The starting design is a 94-residue minibinder against copper resistance protein C from Gammaproteobacteria. It meets the target with its third and fourth helices and the loop between them. All structures and outcomes here are computed, not measured: each effect comes from comparing how designs score at their predicted interfaces.

Target sequence: MKKFKTLLAIAALTVSSSLFAHGMMNGSHPQDGAMMMEPTDRVEVNFAKPMKLVSLKVVDSSGKPVSIDFKRSKEAGTSFKAMIPSLKPDAYKVHWKAMGGDGHMMKGSFVFMQH

Starting design: DQERERAIEAAIDRILRLIEDGAPFAEIFAALRRGNEAARGAFTDLIVFLEGSDEDPDSRFDEAEQREIVRLNMRRYRRELRELRRRRGGAAAQ

Predicted complex (target, then binder):
Amino acid sequence: MKKFKTLLAIAALTVSSSLFAHGMMNGSHPQDGAMMMEPTDRVEVNFAKPMKLVSLKVVDSSGKPVSIDFKRSKEAGTSFKAMIPSLKPDAYKVHWKAMGGDGHMMKGSFVFMQH
Amino acid sequence: DQERERAIEAAIDRILRLIEDGAPFAEIFAALRRGNEAARGAFTDLIVFLEGSDEDPDSRFDEAEQREIVRLNMRRYRRELRELRRRRGGAAAQ
């Protein structure tokens, strides 16, 4: 994350920022790195604190987007899901963007494989 | 370094004043872009965040939401800048 250089400089002055890292995503479906042996029909993102999920996108191993049924949350929550179509066997990456109550923007990703 | 921090603070103050005065979002966003140039990219992630919602209709923010997002981030940047200065000033005093 490009702006983390400023936050890392502040964190280096205050000794580790691990608390901030724990406040981002705290769980997902599929689990990061999962080998899905059964069809994956949805993507879920979970947070330790209430967040507004702004963007959720899935791409295959060649970077091609997968069409998903995602709608931006109007209200903060800790769990969000989107239905996805039937996936062919491939590796997939999920990208998410969220906003905290103070306007802090966060983003992350996780990967899974579909068999 | 100090000059960039002053540019950041000046841009924050101008943008917050525009928001309080009820300026149209187009004017607020123009000020954000100009402030970003003066501050050598300090607001780039916010600009990309707001523009990124246009790529996906389901992610789009209405004008009231965009104003609130900018306001929250300007207030957050100001807090962070003041905290950085407070720590620097305290360290220099010791």

The binder's Leu46, Phe49 and Ile69 cover a hydrophobic patch formed by the target's Val54, Met99 and Met105. The binder's loop runs alongside target Arg72, while its fourth helix lies across target residues Asp102 to His104. Each design is compared with the reference, the best design so far, which is initially this one.

## Glutamate 65 to glutamine

Glu65, in the binder's fourth helix, forms a salt bridge with target Arg72. With glutamine, predicted binding is greatly reduced, and the complex cannot be modelled with confidence. Glutamine is similar in size but neutral, which suggests that the charge matters.

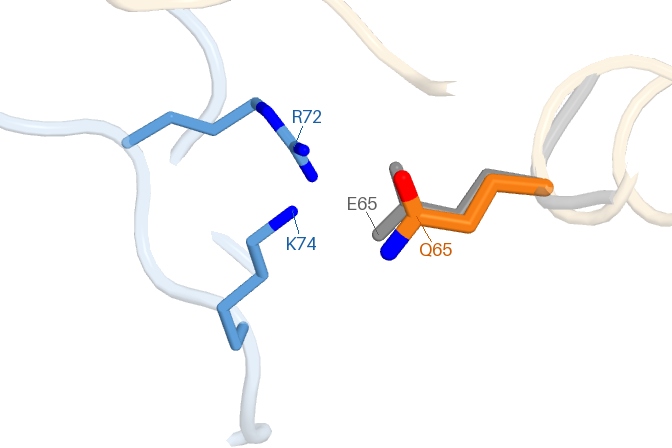
Glutamate 65 to glutamine, laid onto the earlier pose near target Arg72 and Lys74, with the old side chain gray, the new one orange and target residues blue. Dashes in these pictures mark polar contacts in a single prediction; a bond that most other predictions lack is treated as absent in the text.

## Leucine 46 to tyrosine

The binder's Leu46, in the third helix, rests against target Met105. The replacement is predicted to impair binding. The binder moves and the tyrosine finds no lasting contact, perhaps because a long, rigid ring suits the methionine less well than a compact aliphatic group.

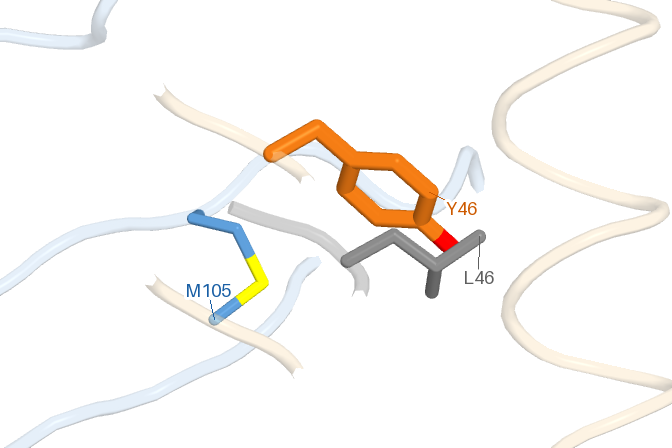
Leucine 46 to tyrosine, with target Met105.

## Glutamate 65 to tyrosine

An aromatic residue takes the place of the binder's partner for target Arg72. This design is predicted to bind far worse, and no reliable arrangement emerges. A ring can stack against arginine, but that apparently does not make up for the salt bridge.

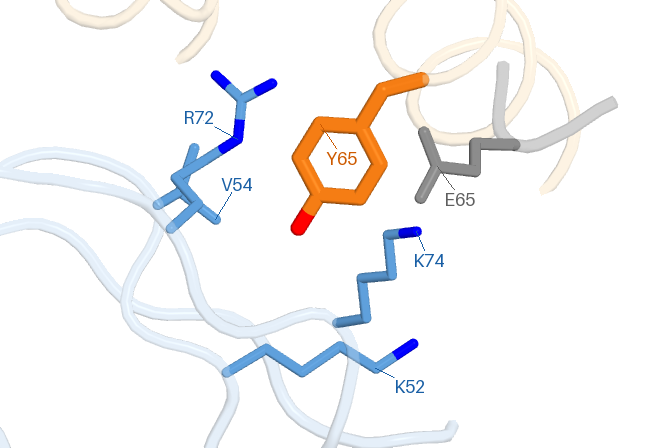
Glutamate 65 to tyrosine, with target Lys52, Val54, Arg72 and Lys74.

## Glutamate 55 to tryptophan

Glu55, in the binder's third helix, has no persistent contact with the target. Predicted binding is reduced with tryptophan. The ring lies against target Lys57 and Pro65, and binder Phe49 reaches target Lys97, but the binder shifts and its Ser59 loses a hydrogen bond to the backbone of target Val54. The added packing seems to cost the loop its fit.

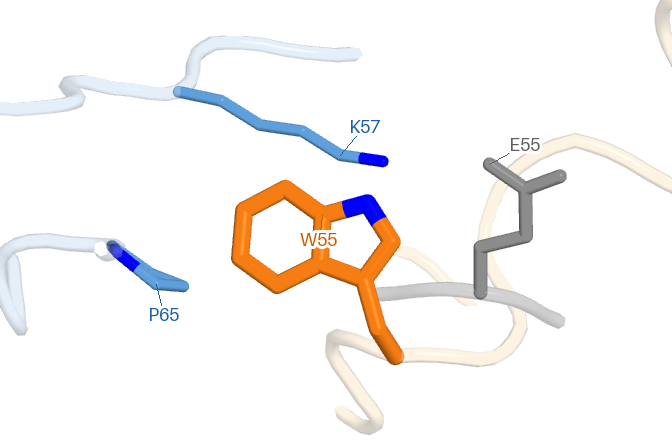
Glutamate 55 to tryptophan, with target Lys57 and Pro65 and the old binder laid onto the new pose.

## Phenylalanine 61 to tyrosine

The binder's loop residue Phe61 sits against target Val54 and Arg72. Adding a hydroxyl is predicted to impair binding severely and leaves the binder's placement uncertain. The site may lack room for the hydroxyl, or a partner for it.

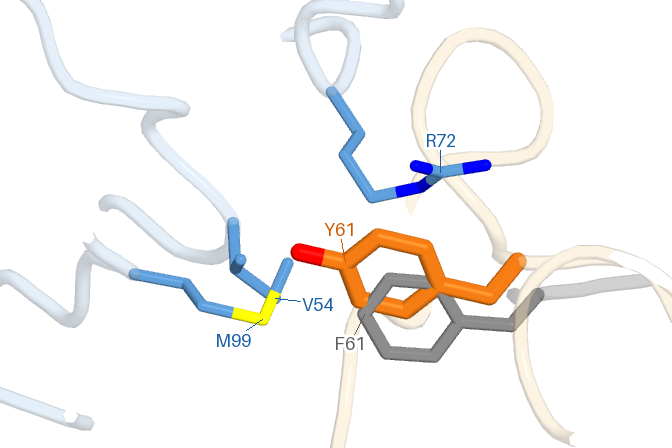
Phenylalanine 61 to tyrosine, laid onto the earlier pose near target Val54, Arg72 and Met99.

## Leucine 72 to glycine

Leu72, in the binder's fourth helix, lies over target Gly103. With glycine, predicted binding is much reduced, and no trustworthy complex results. Removing the side chain probably leaves a gap, and glycine may also loosen the helix.

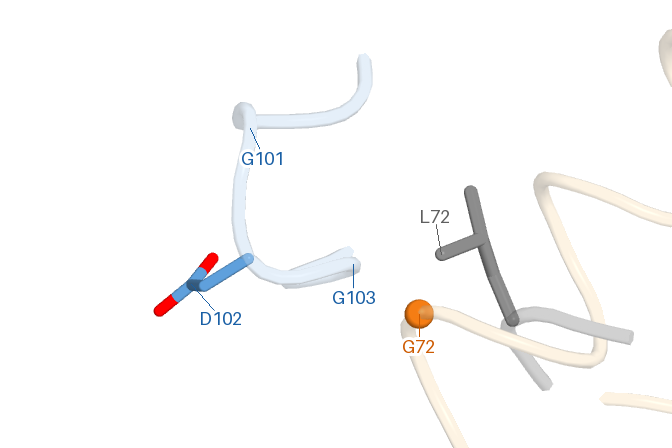
Leucine 72 to glycine, with target Gly101, Asp102 and Gly103.

## Glutamate 65 to phenylalanine

A wholly nonpolar ring replaces the binder carboxylate that pairs with target Arg72. The design is predicted to bind much worse, with no dependable pose. As with glutamine and tyrosine, the missing negative charge is the likely cause.

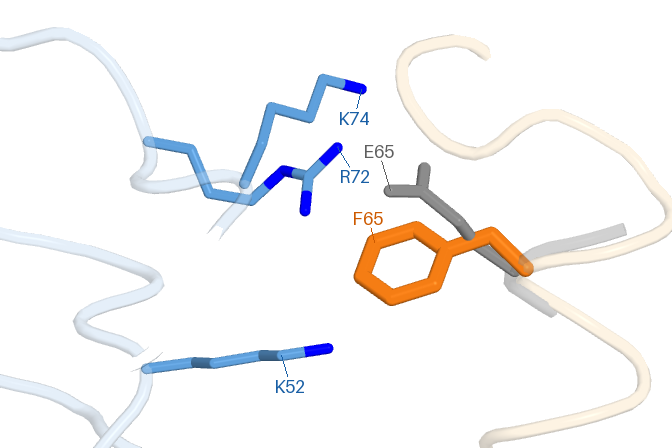
Glutamate 65 to phenylalanine, laid onto the earlier pose near target Lys52, Arg72 and Lys74.

## Leucine 72 to lysine

The binder's leucine over target Gly103 gives way to a longer, charged side chain. Predicted binding is improved, and this design becomes the reference. Lys72 donates a hydrogen bond to the backbone of target Gly101, and the binder resettles so that its Asp58 forms a salt bridge with target Lys57. These gains appear to outweigh the nearby positive charge of target Lys52.

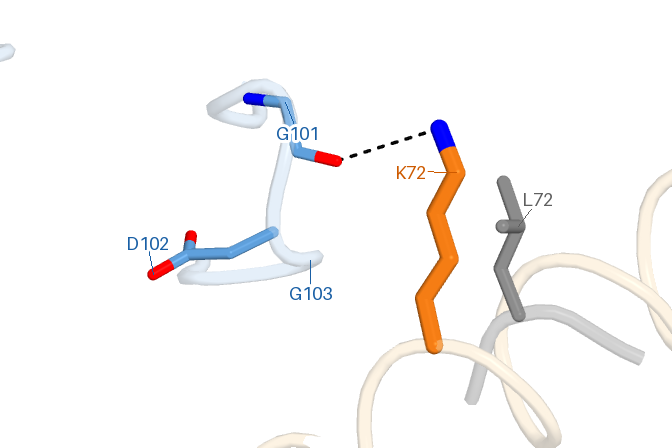
Leucine 72 to lysine, with target Gly101, Asp102 and Gly103.

## Glutamate 65 to lysine

This replacement reverses the charge of the binder residue that bridges to target Arg72. It is predicted to impair binding heavily, and the model cannot place the binder with confidence. Attraction presumably turns into repulsion.

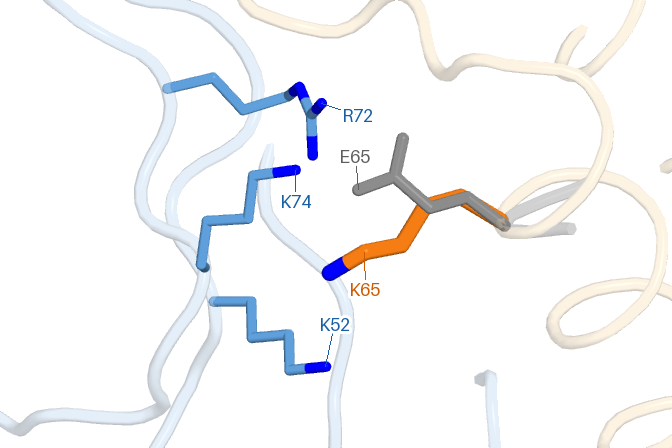
Glutamate 65 to lysine, laid onto the earlier pose near target Lys52, Arg72 and Lys74.

## Arginine 76 to glutamate

Arg76, in the binder's fourth helix, leans on target Asp102 and His104. Predicted binding is sharply reduced with glutamate, and the docking becomes unreliable. The shorter side chain likely gives up packing while bringing a negative charge close to the aspartate.

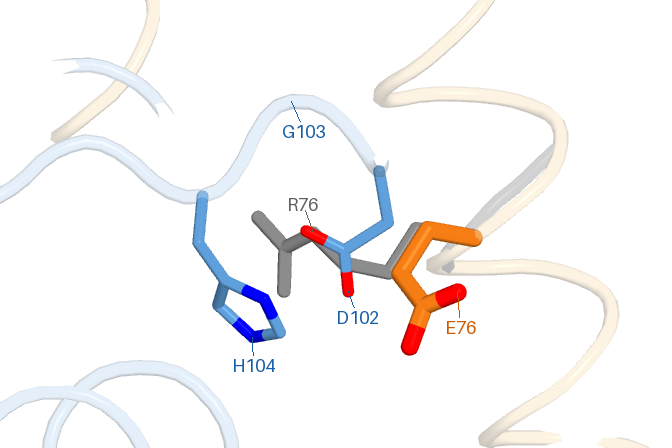
Arginine 76 to glutamate, laid onto the earlier pose near target Asp102, Gly103 and His104.

## Aspartate 58 to serine

In the reference, the binder's loop residue Asp58 is paired with target Lys57. The serine design is predicted to bind far worse. In an altered pose, Ser58 touches target Phe70 and hydrogen-bonds through its backbone to target Arg72, while binder Asp56 meets target Ser55 and Lys57. These contacts apparently cannot replace an acidic group on this lysine-rich surface.

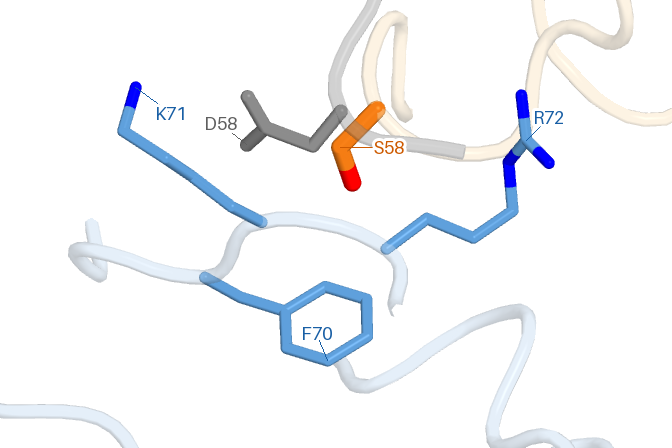
Aspartate 58 to serine, with target Phe70, Lys71 and Arg72 and the old binder laid onto the new pose.

## Aspartate 45 to lysine

The binder's Asp45, in the third helix, only grazes target Met105. With lysine, predicted binding is strongly reduced. The local contact stays marginal, but the salt bridge from binder Asp58 to target Lys57 disappears. Nothing at position 45 itself explains so large an effect.

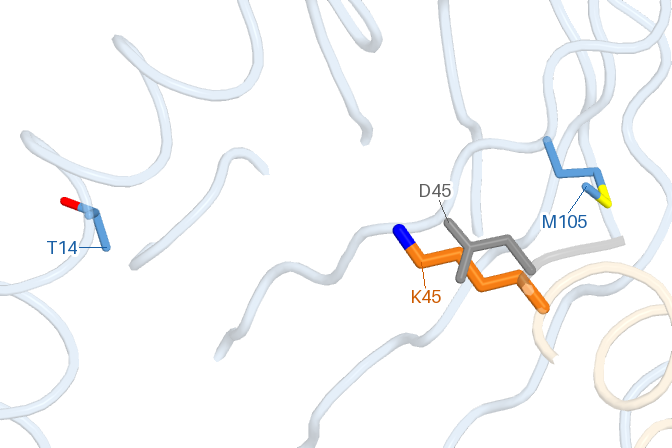
Aspartate 45 to lysine, with target Thr14 and Met105.

## Serine 53 to threonine

Ser53, in the binder's third helix, brushes target Val54. Threonine is predicted to improve binding, and the new reference carries it along with Lys72. Its own contact remains faint, but the binder shifts: its Asp58 gives up the salt bridge to target Lys57 and regains a backbone-to-backbone hydrogen bond with target Arg72. The benefit may therefore be indirect, arising from how the loop is seated.

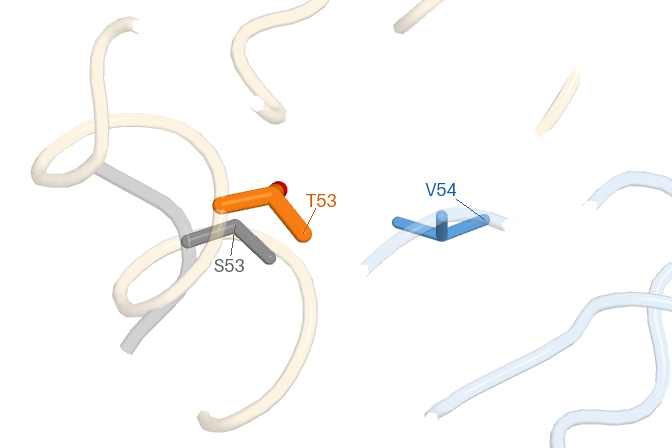
Serine 53 to threonine, with target Val54.

## Glutamate 80 to arginine

Glu80, farther along the binder's fourth helix, does not consistently touch the target. Predicted binding is essentially unchanged, so the reference keeps glutamate. Arginine finds no stable partner either, suggesting that this position lies outside the interface.

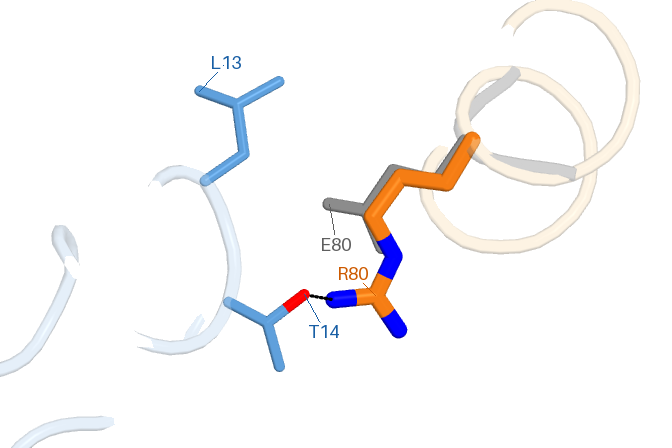
Glutamate 80 to arginine, with target Leu13 and Thr14 and the old binder laid onto the new pose.

## Arginine 60 to tryptophan

The binder's Arg60 hydrogen-bonds to target Arg72 through its backbone. Tryptophan is predicted to impair binding greatly, and no convincing complex forms. The contacts give no direct explanation, though the bulky ring may change the loop's shape.

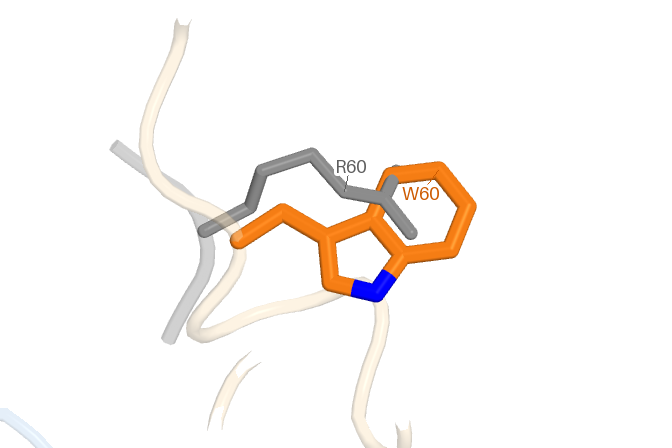
Arginine 60 to tryptophan, with no target residue near enough to be drawn.

## Proline 57 to tryptophan

Pro57, in the binder's loop, makes glancing contact with target Lys71. This design is predicted to bind much worse. The binder repositions, with its Trp57 against target Lys97 and its Arg76 hydrogen-bonded to target His104. However, binder Asp58 loses its backbone bond to target Arg72, and binder Ser59 lets go of target Val54. Proline's rigidity probably helps keep those loop residues aligned.

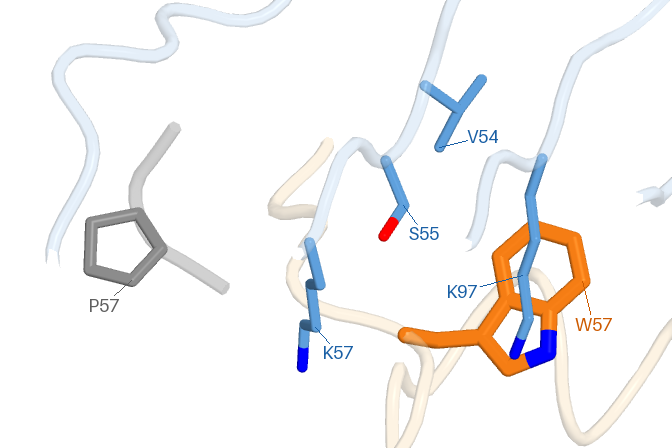
Proline 57 to tryptophan, with target Val54, Ser55, Lys57 and Lys97 and the old binder laid onto the new pose.

## Arginine 76 to asparagine

A short, neutral residue replaces the binder arginine lying across target Asp102 and His104. Predicted binding is reduced. Asn76 hydrogen-bonds to the backbone of target Asp102, and as the binder moves, its Asp45 meets target Phe20 while its Asn73 stops packing against target Gly103. Together with the glutamate result, this suggests a need for arginine's reach, its charge or both.

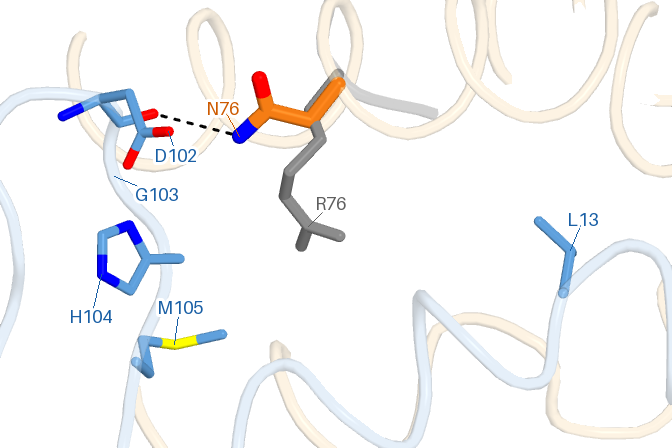
Arginine 76 to asparagine, with target Asp102, Gly103, His104 and Met105.

## Aspartate 58 to lysine

Binder Asp58 now nestles against target Phe70 and Lys71, with its backbone bonded to that of target Arg72. Lysine is predicted to impair binding severely. It holds no lasting contact, and the displaced binder's Arg76 comes away from target Asp102. Since serine also fares poorly, the loss of aspartate probably matters as well as any repulsion from the target's basic residues.

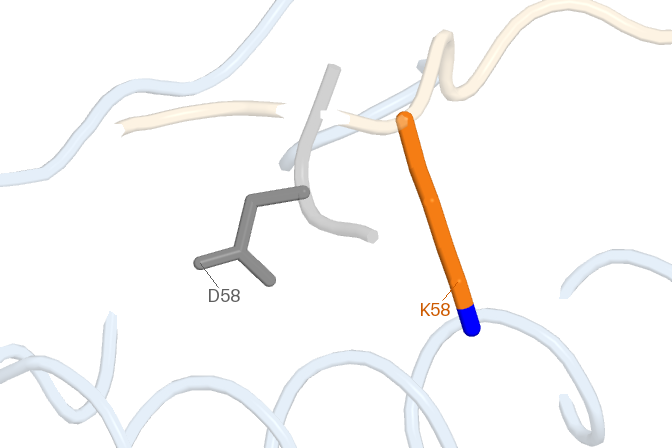
Aspartate 58 to lysine, with the old binder laid onto the new pose and no target residue near enough to be drawn.

## The resulting design

The best design combines leucine 72 to lysine with serine 53 to threonine. It is predicted to bind far better than the starting design, and its interface is modelled with confidence.

Final design: DQERERAIEAAIDRILRLIEDGAPFAEIFAALRRGNEAARGAFTDLIVFLEGTDEDPDSRFDEAEQREIVRKNMRRYRRELRELRRRRGGAAAQ

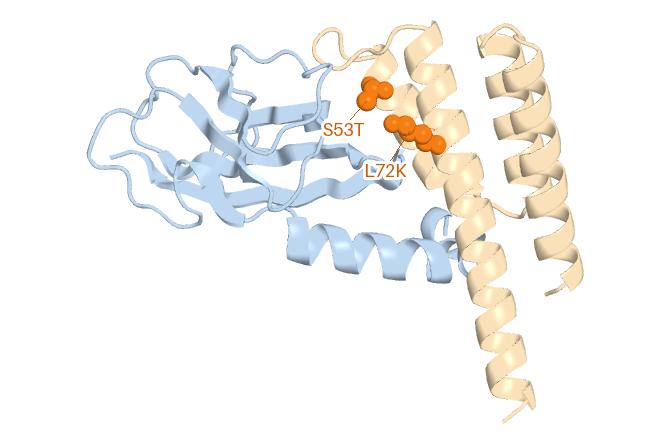
The whole final complex, with the target pale blue, the binder pale orange and the side chains that differ from the start as orange spheres.

## What the target wants

The predictions favor acidic binder residues facing the target's basic side: Glu65 for target Arg72, and Asp58 beside target Lys71. In the final model, binder Asp56 also pairs with target Lys57. The binder loop is best left in shape, with Pro57 and Arg60 retained, residues 58 to 60 hydrogen-bonded to target Arg72, and the small Thr53 just upstream.

Over the target's Val54, Met99 and Met105, the favored binder residues are nonpolar: Leu46 and Phe61, along with Phe49 and Ile69, which are not varied here. Along target Gly101 to His104, the predictions favor the binder's long, basic Lys72 and Arg76, with its Asn73, also untested, bonding to the target backbone.

On the binder, the replacements to avoid are those that remove the acid at 58 or 65, shorten 72 or 76, or introduce lysine at 45, tyrosine at 46 or 61, or tryptophan at 55, 57 or 60.